# Nanobody design against a bacterial DUF4242 domain-containing protein

Target sequence: MYIVVEHTITNPDVFFGLASRVAEAPSGINALQFFPSVSKDRAVCLWEAKSIDALKGFLEHLTAQSSRNTYYTVDSTKAMGLPSKKSAA

Starting nanobody, numbered sequentially along the chain: QVQLQESGGGLVQAGGSLRLSCAASGTLDNIHLMGWYRQAPGKERELVAGIVGDDMPIYADSVKGRFTISRDNAKNTVYLQMNSLKPEDTAVYYCAVARFSSGGRPRLLAYWGQGTQVTVSS

Modelled complex:
Amino acid sequence: MYIVVEHTITNPDVFFGLASRVAEAPSGINALQFFPSVSKDRAVCLWEAKSIDALKGFLEHLTAQSSRNTYYTVDSTKAMGLPSKKSAA
Amino acid sequence: QVQLQESGGGLVQAGGSLRLSCAASGTLDNIHLMGWYRQAPGKERELVAGIVGDDMPIYADSVKGRFTISRDNAKNTVYLQMNSLKPEDTAVYYCAVARFSSGGRPRLLAYWGQGTQVTVSS
């Protein structure tokens, strides 16, 4: 499923420095899109994961020192502009 | 595929300096971050310094004012100048690249060097 994560960034250097660790997410958890604000106090991310709980299990520990996050599942039947679907897994 | 080769580590006395270099080769489009992480025994890898996008340096709070990151774009090489070294800087230092893959469904990928040991004696 697609999940949007909204970040309120409390420490930009730490937050941006997570990139290489974020890319080591477990199989099936992928960062697809990253939209940081110009002022670097907010970002919106598009993720792929099995569930919000699976994504939280990876992401909350990693971001604890640099952002507060809120999550919602994307209605992919009504969304526009989503990345190409993965092949059936 | 991205290959990373670190150099410049070693043993140094507290207060000393080292310069790390990391040469990147392979597929180097869409780089989001290129820089240095470190890992001490029993700890997670942590950012030391990086360049985000083309021009935004970032630093861990513990190294600000002592370490300077730079990049030679022509050689695809980043350098970490480490001054005023402390015993707590002792770790394996890893060069890292994070890039988005190409195509209609980009995803963030990470590449790591083999690591170079930095040891700061008191």

All structures and binding outcomes here are computed from models of the complex, not measured.

## Tyrosine 59 to leucine, leucine 108 to isoleucine

Together these edits are predicted to be neutral, so the starting design remains the incumbent. Position 59, in CDR2, keeps its backbone hydrogen bond to the target's Asp13. In CDR3, Ile108 packs against the target's Ala19, Val22 and Ala23 as leucine does, but loses a backbone hydrogen bond to Ala31.

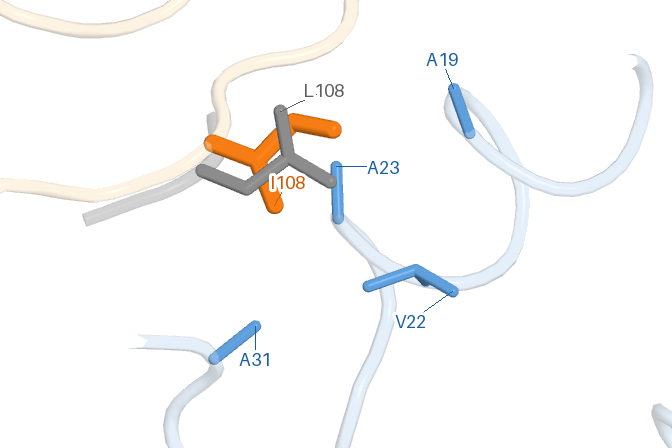
Leucine 108 to isoleucine (old side chain gray, new orange), with target residues Ala19, Val22, Ala23 and Ala31 in blue. Each close-up shows one of several predicted models, with close polar atoms joined by dashes; the description keeps to bonds found in a majority of the models.

## Proline 106 to alanine, alanine 110 to phenylalanine

This variant is a poorer predicted binder and is dropped. Both edits are in CDR3. Position 106 only grazes the target either way, while Phe110 extends alanine's contact with target Ser20 to Ala19 and Ala23. The binder's Ala98 and Leu108 lose contacts with that same helix, suggesting that the ring crowds them, though losing proline's rigidity could also matter.

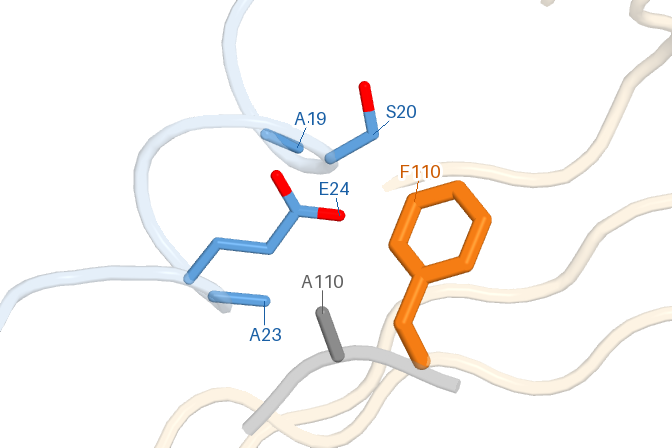
Alanine 110 to phenylalanine, with target Ala19, Ser20, Ala23 and Glu24.

## Phenylalanine 100 to tyrosine

The edit is predicted to be harmless but no help, and the incumbent stays. This CDR3 phenylalanine lightly brushes the target's Ala31, Leu32 and Phe34, and tyrosine brushes only Phe34. The added hydroxyl finds no partner on this largely nonpolar strand.

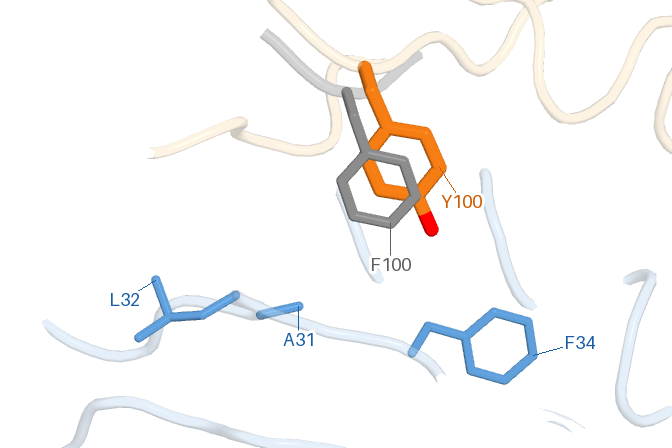
Phenylalanine 100 to tyrosine, with target Ala31, Leu32 and Phe34.

## Glycine 104 to asparagine

Predicted affinity holds steady, so glycine is retained. It sits in CDR3 at the fringe of the target's Pro83 and Ser84. Asparagine rests against Ser84, but this added loop contact appears to be worth little.

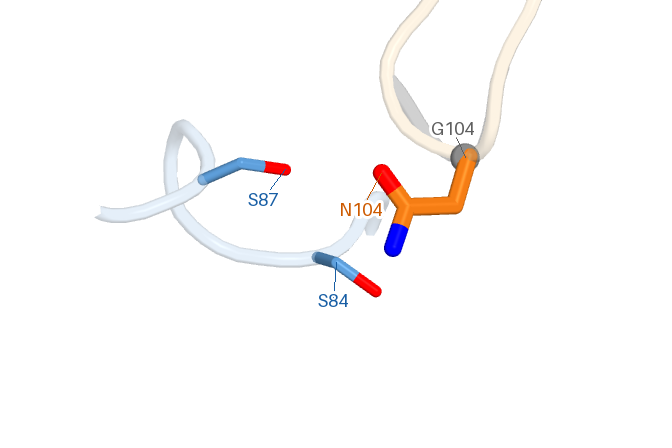
Glycine 104 to asparagine, with target Ser84 and Ser87.

## Arginine 105 to tyrosine

Predicted affinity rises, and this variant becomes the incumbent. Arg105, in CDR3, forms a salt bridge with the target's Glu48 and lies against Pro83, Ser84 and Lys86. Tyrosine hydrogen-bonds to Glu48 instead and packs against it, along with Leu32, Pro83, Ser84 and Lys85. The ring probably suits the nonpolar leucine and proline, while the hydroxyl still serves the acid.

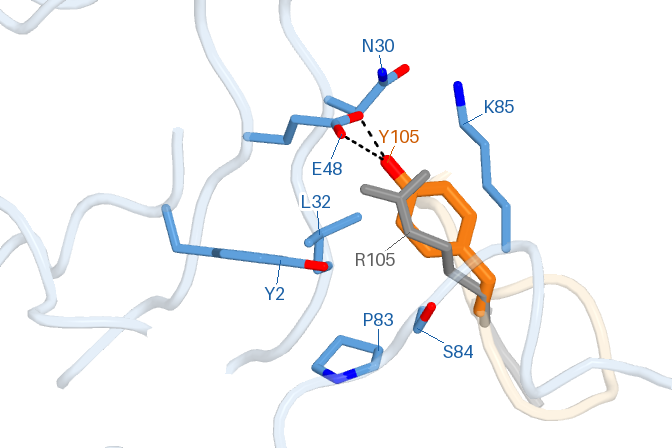
Arginine 105 to tyrosine, with target residues including Leu32, Glu48, Pro83, Ser84 and Lys85.

## Arginine 107 to tyrosine

This edit is expected to hurt and is not kept. Either side chain at this CDR3 position contacts the target's Asn30. The binder's Pro106 gains packing on target Leu32 and Pro83, while its Gly104 loses a backbone hydrogen bond to target Ser84. These mixed changes do not clearly explain the result.

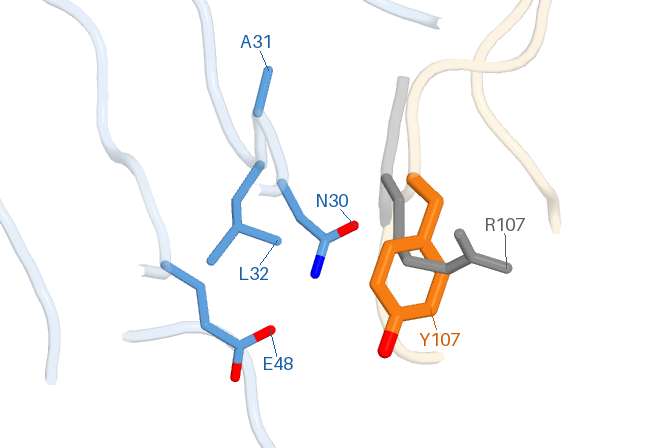
Arginine 107 to tyrosine, with target Asn30, Ala31, Leu32 and Glu48.

## Phenylalanine 100 to tryptophan, alanine 110 to isoleucine

The pair is predicted to be beneficial, and both edits join Tyr105 in the new incumbent. Where Phe100 now packs on the target's Leu32 and Phe34, the larger tryptophan covers the strand from Ala31 through Phe34. Ile110 reaches beyond target Ser20 to Ala23 and Glu24.

The binder's Tyr105 also gains a hydrogen bond to target Tyr2, and Pro106 settles onto target Leu32 and Pro83. Some contacts with target Ala19 and the backbone bond to Ser84 are lost. Broader packing plausibly outweighs these losses, but this variant cannot divide the credit between its edits.

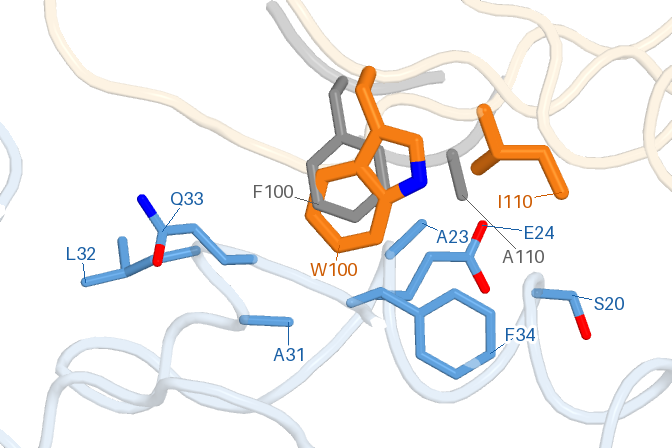
Phenylalanine 100 to tryptophan and alanine 110 to isoleucine, with target Ser20, Ala23, Glu24 and Ala31 through Phe34.

## Arginine 107 to tyrosine, alongside Trp100 and Ile110

In this setting the edit is predicted to be harmful, so arginine stays. Arg107 only skims the target's Asn30 and Ala31, whereas tyrosine packs against Asn30. The binder's Tyr105 loses its hydrogen bond to target Tyr2. Both Tyr107 variants alter neighboring contacts, hinting that the ring disturbs how CDR3 sits.

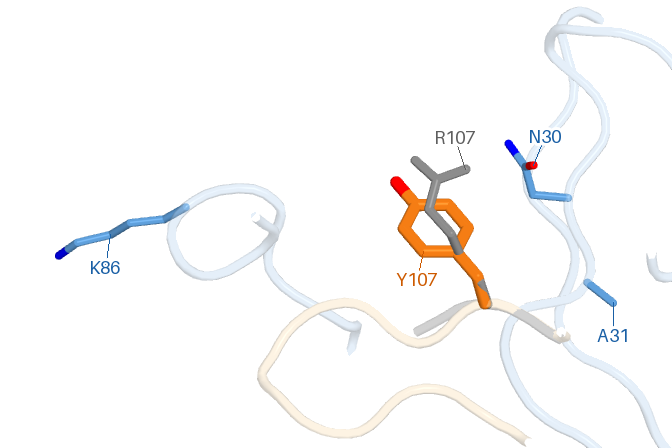
Arginine 107 to tyrosine, with target Asn30, Ala31 and Lys86.

## Tyrosine 59 to methionine

Methionine is predicted to be neutral and is not adopted. The hydrogen bond from this position to the target's Asp13 uses the binder's backbone, so it survives the loss of the ring.

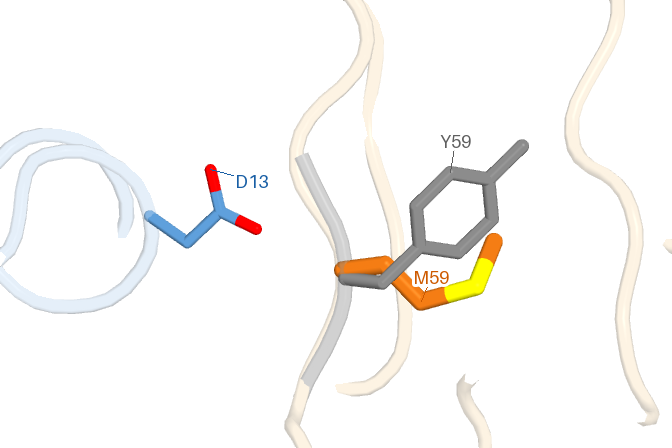
Tyrosine 59 to methionine, with target Asp13.

## Isoleucine 58 to methionine, tyrosine 105 to glutamine

Predicted affinity falls sharply, and the variant is discarded. In the incumbent, Ile58 of CDR2 packs on the target's Asp13 and Phe16, and Tyr105 bonds to target Tyr2 and Glu48. The variant cannot be placed reliably on the target, so its contacts are unknown. Losing either the branched side chain or the aromatic ring could be responsible.

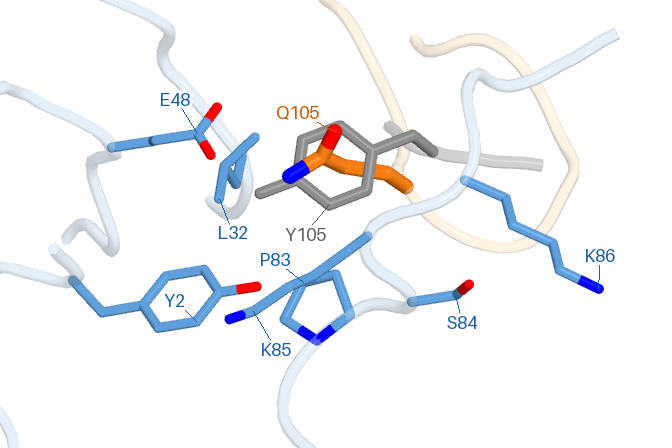
Tyrosine 105 to glutamine, with target residues including Tyr2, Leu32, Glu48 and Pro83.

## Isoleucine 110 to tyrosine

This variant is a much poorer predicted binder, and isoleucine stays. Ile110 fits against Ser20, Ala23 and Glu24 of the target helix, but with tyrosine the modeled complex is too uncertain to interpret. Taken with the earlier Phe110 variant, this suggests too little room for an aromatic ring.

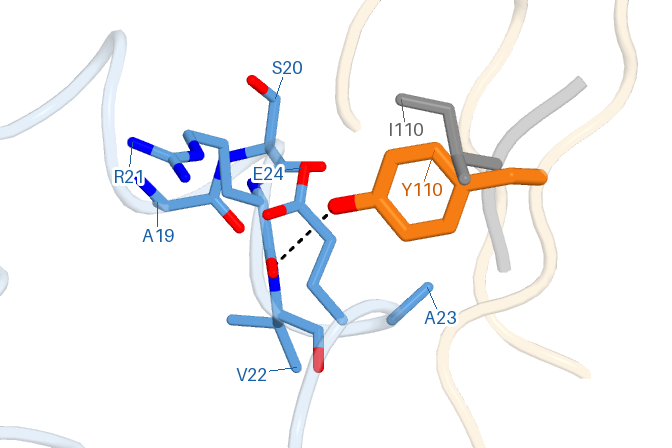
Isoleucine 110 to tyrosine, with target Ala19 through Glu24.

## Tyrosine 59 to lysine

The edit is expected neither to help nor to hurt, and the incumbent stands. Lysine keeps the backbone hydrogen bond to the target's Asp13 without adding a salt bridge. As with leucine and methionine, the side chain seems to matter little.

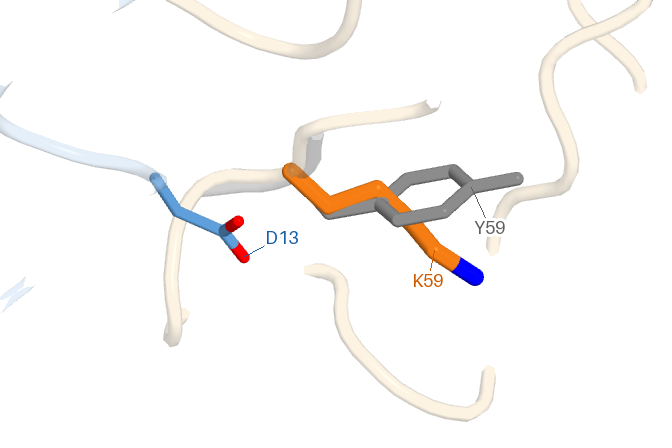
Tyrosine 59 to lysine, with target Asp13.

## Tryptophan 100 to phenylalanine

This reversion is predicted to be strongly deleterious, so tryptophan is kept. Contact with the target shrinks from Ala31 through Phe34 to Phe34 alone, and the binder's Tyr105 loses its bond to target Tyr2. Since Ile110 is still present, the variant isolates tryptophan's importance in this design. Its double ring probably spans the strand in a way that neither phenylalanine nor tyrosine can.

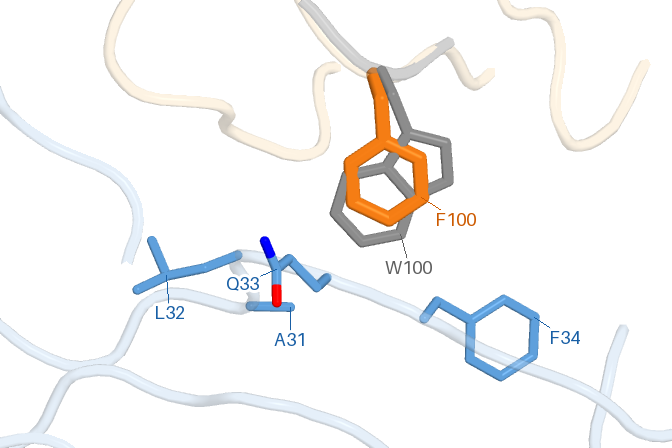
Tryptophan 100 to phenylalanine, with target Ala31, Leu32, Gln33 and Phe34.

## Isoleucine 58 to histidine

Histidine is expected to hurt badly and is not carried forward. No dependable binding geometry emerges for it. A flat, polar ring may be a poor substitute for isoleucine's nonpolar packing against the target's Phe16 and Asp13.

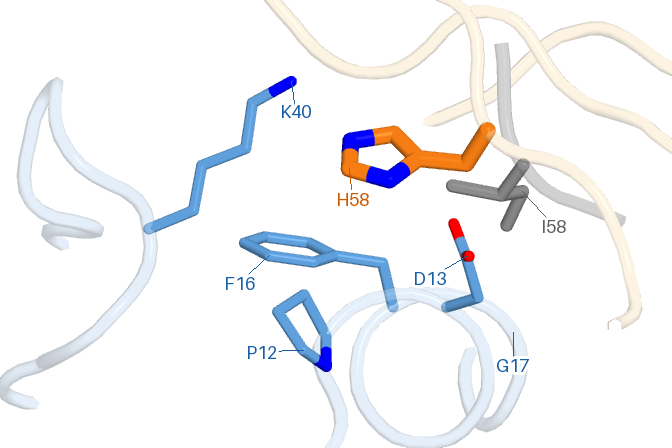
Isoleucine 58 to histidine, with target residues including Asp13 and Phe16.

## Histidine 32 to leucine

The edit is predicted to be helpful, and the variant takes over as the incumbent. This CDR1 position packs against the target's Phe34 both before and after. With the partner unchanged, the likely explanation is chemical: leucine matches a hydrophobic ring without burying histidine's polar nitrogens.

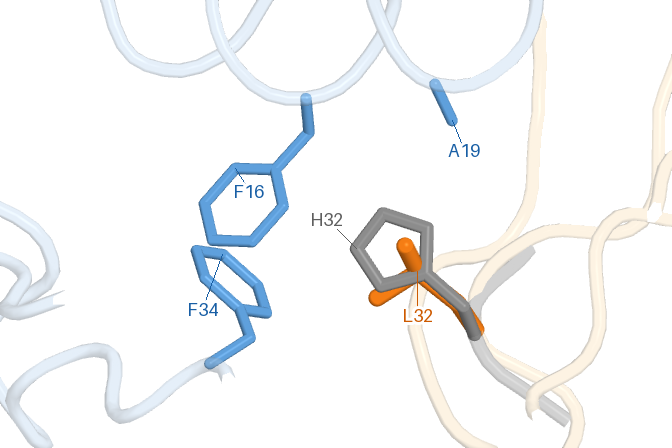
Histidine 32 to leucine, with target Phe16, Ala19 and Phe34.

## Methionine 56 to phenylalanine

Predicted affinity is essentially unchanged, so methionine remains. Both residues pack from CDR2 onto the target's Phe16 and Lys40, and phenylalanine also reaches Pro12. Either hydrophobic side chain seems adequate.

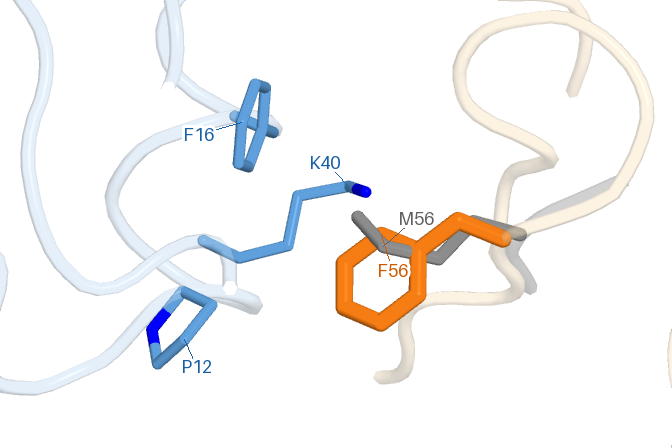
Methionine 56 to phenylalanine, with target Pro12, Phe16 and Lys40.

## Isoleucine 58 to lysine

Predicted affinity falls steeply, and the incumbent is retained. In place of isoleucine's packing, lysine makes only glancing contact with the target's Pro12, Asp13, Phe16 and Lys40. The binder's Met56 loses target Phe16 and its Tyr105 loses the bond to target Tyr2, although Arg107 gains one to target Asn30. With the histidine and methionine variants, this suggests that the site needs isoleucine's compact, nonpolar shape.

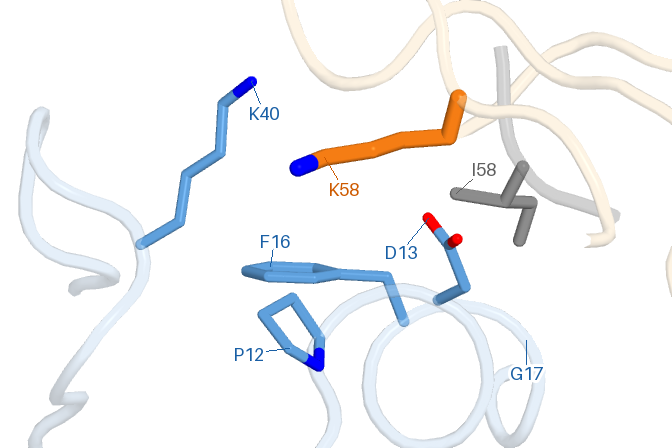
Isoleucine 58 to lysine, with target residues including Pro12, Asp13, Phe16 and Lys40.

## The best design

The best design carries histidine 32 to leucine, phenylalanine 100 to tryptophan, arginine 105 to tyrosine and alanine 110 to isoleucine. It is a far better predicted binder than the start, and its interface is modeled with confidence.

Final sequence: QVQLQESGGGLVQAGGSLRLSCAASGTLDNILLMGWYRQAPGKERELVAGIVGDDMPIYADSVKGRFTISRDNAKNTVYLQMNSLKPEDTAVYYCAVARWSSGGYPRLLIYWGQGTQVTVSS

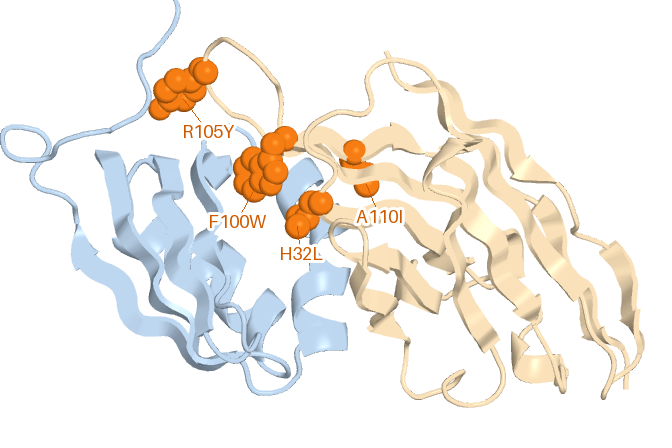
The whole final complex, with the target pale blue, the binder pale orange and the changed side chains as orange spheres.

## What this target wants from a binder

The predictions favor hydrophobic cover for the target's strand from Ala31 to Phe34, supplied by tryptophan at binder position 100 and leucine at 32. At binder position 105 they favor tyrosine, which combines ring packing with hydrogen bonds to target Tyr2 and Glu48.

Along the target's helical face, they favor aliphatic binder side chains: Ile58 against Phe16, Leu108 against Ala19, Val22 and Ala23, and Ile110 against Ser20, Ala23 and Glu24. The binder's framework also contributes, with Tyr37 bonding to the backbone of target Gly17, Glu44 pairing with Arg21 and Trp112 bonding to Glu24, though no edit tests these contacts.

Binder positions 56, 59 and 104 tolerate the substitutions tried without predicted gain. The predictions argue against polar or charged residues at 58, a smaller ring at 100, tyrosine at 107 and aromatic bulk at 110.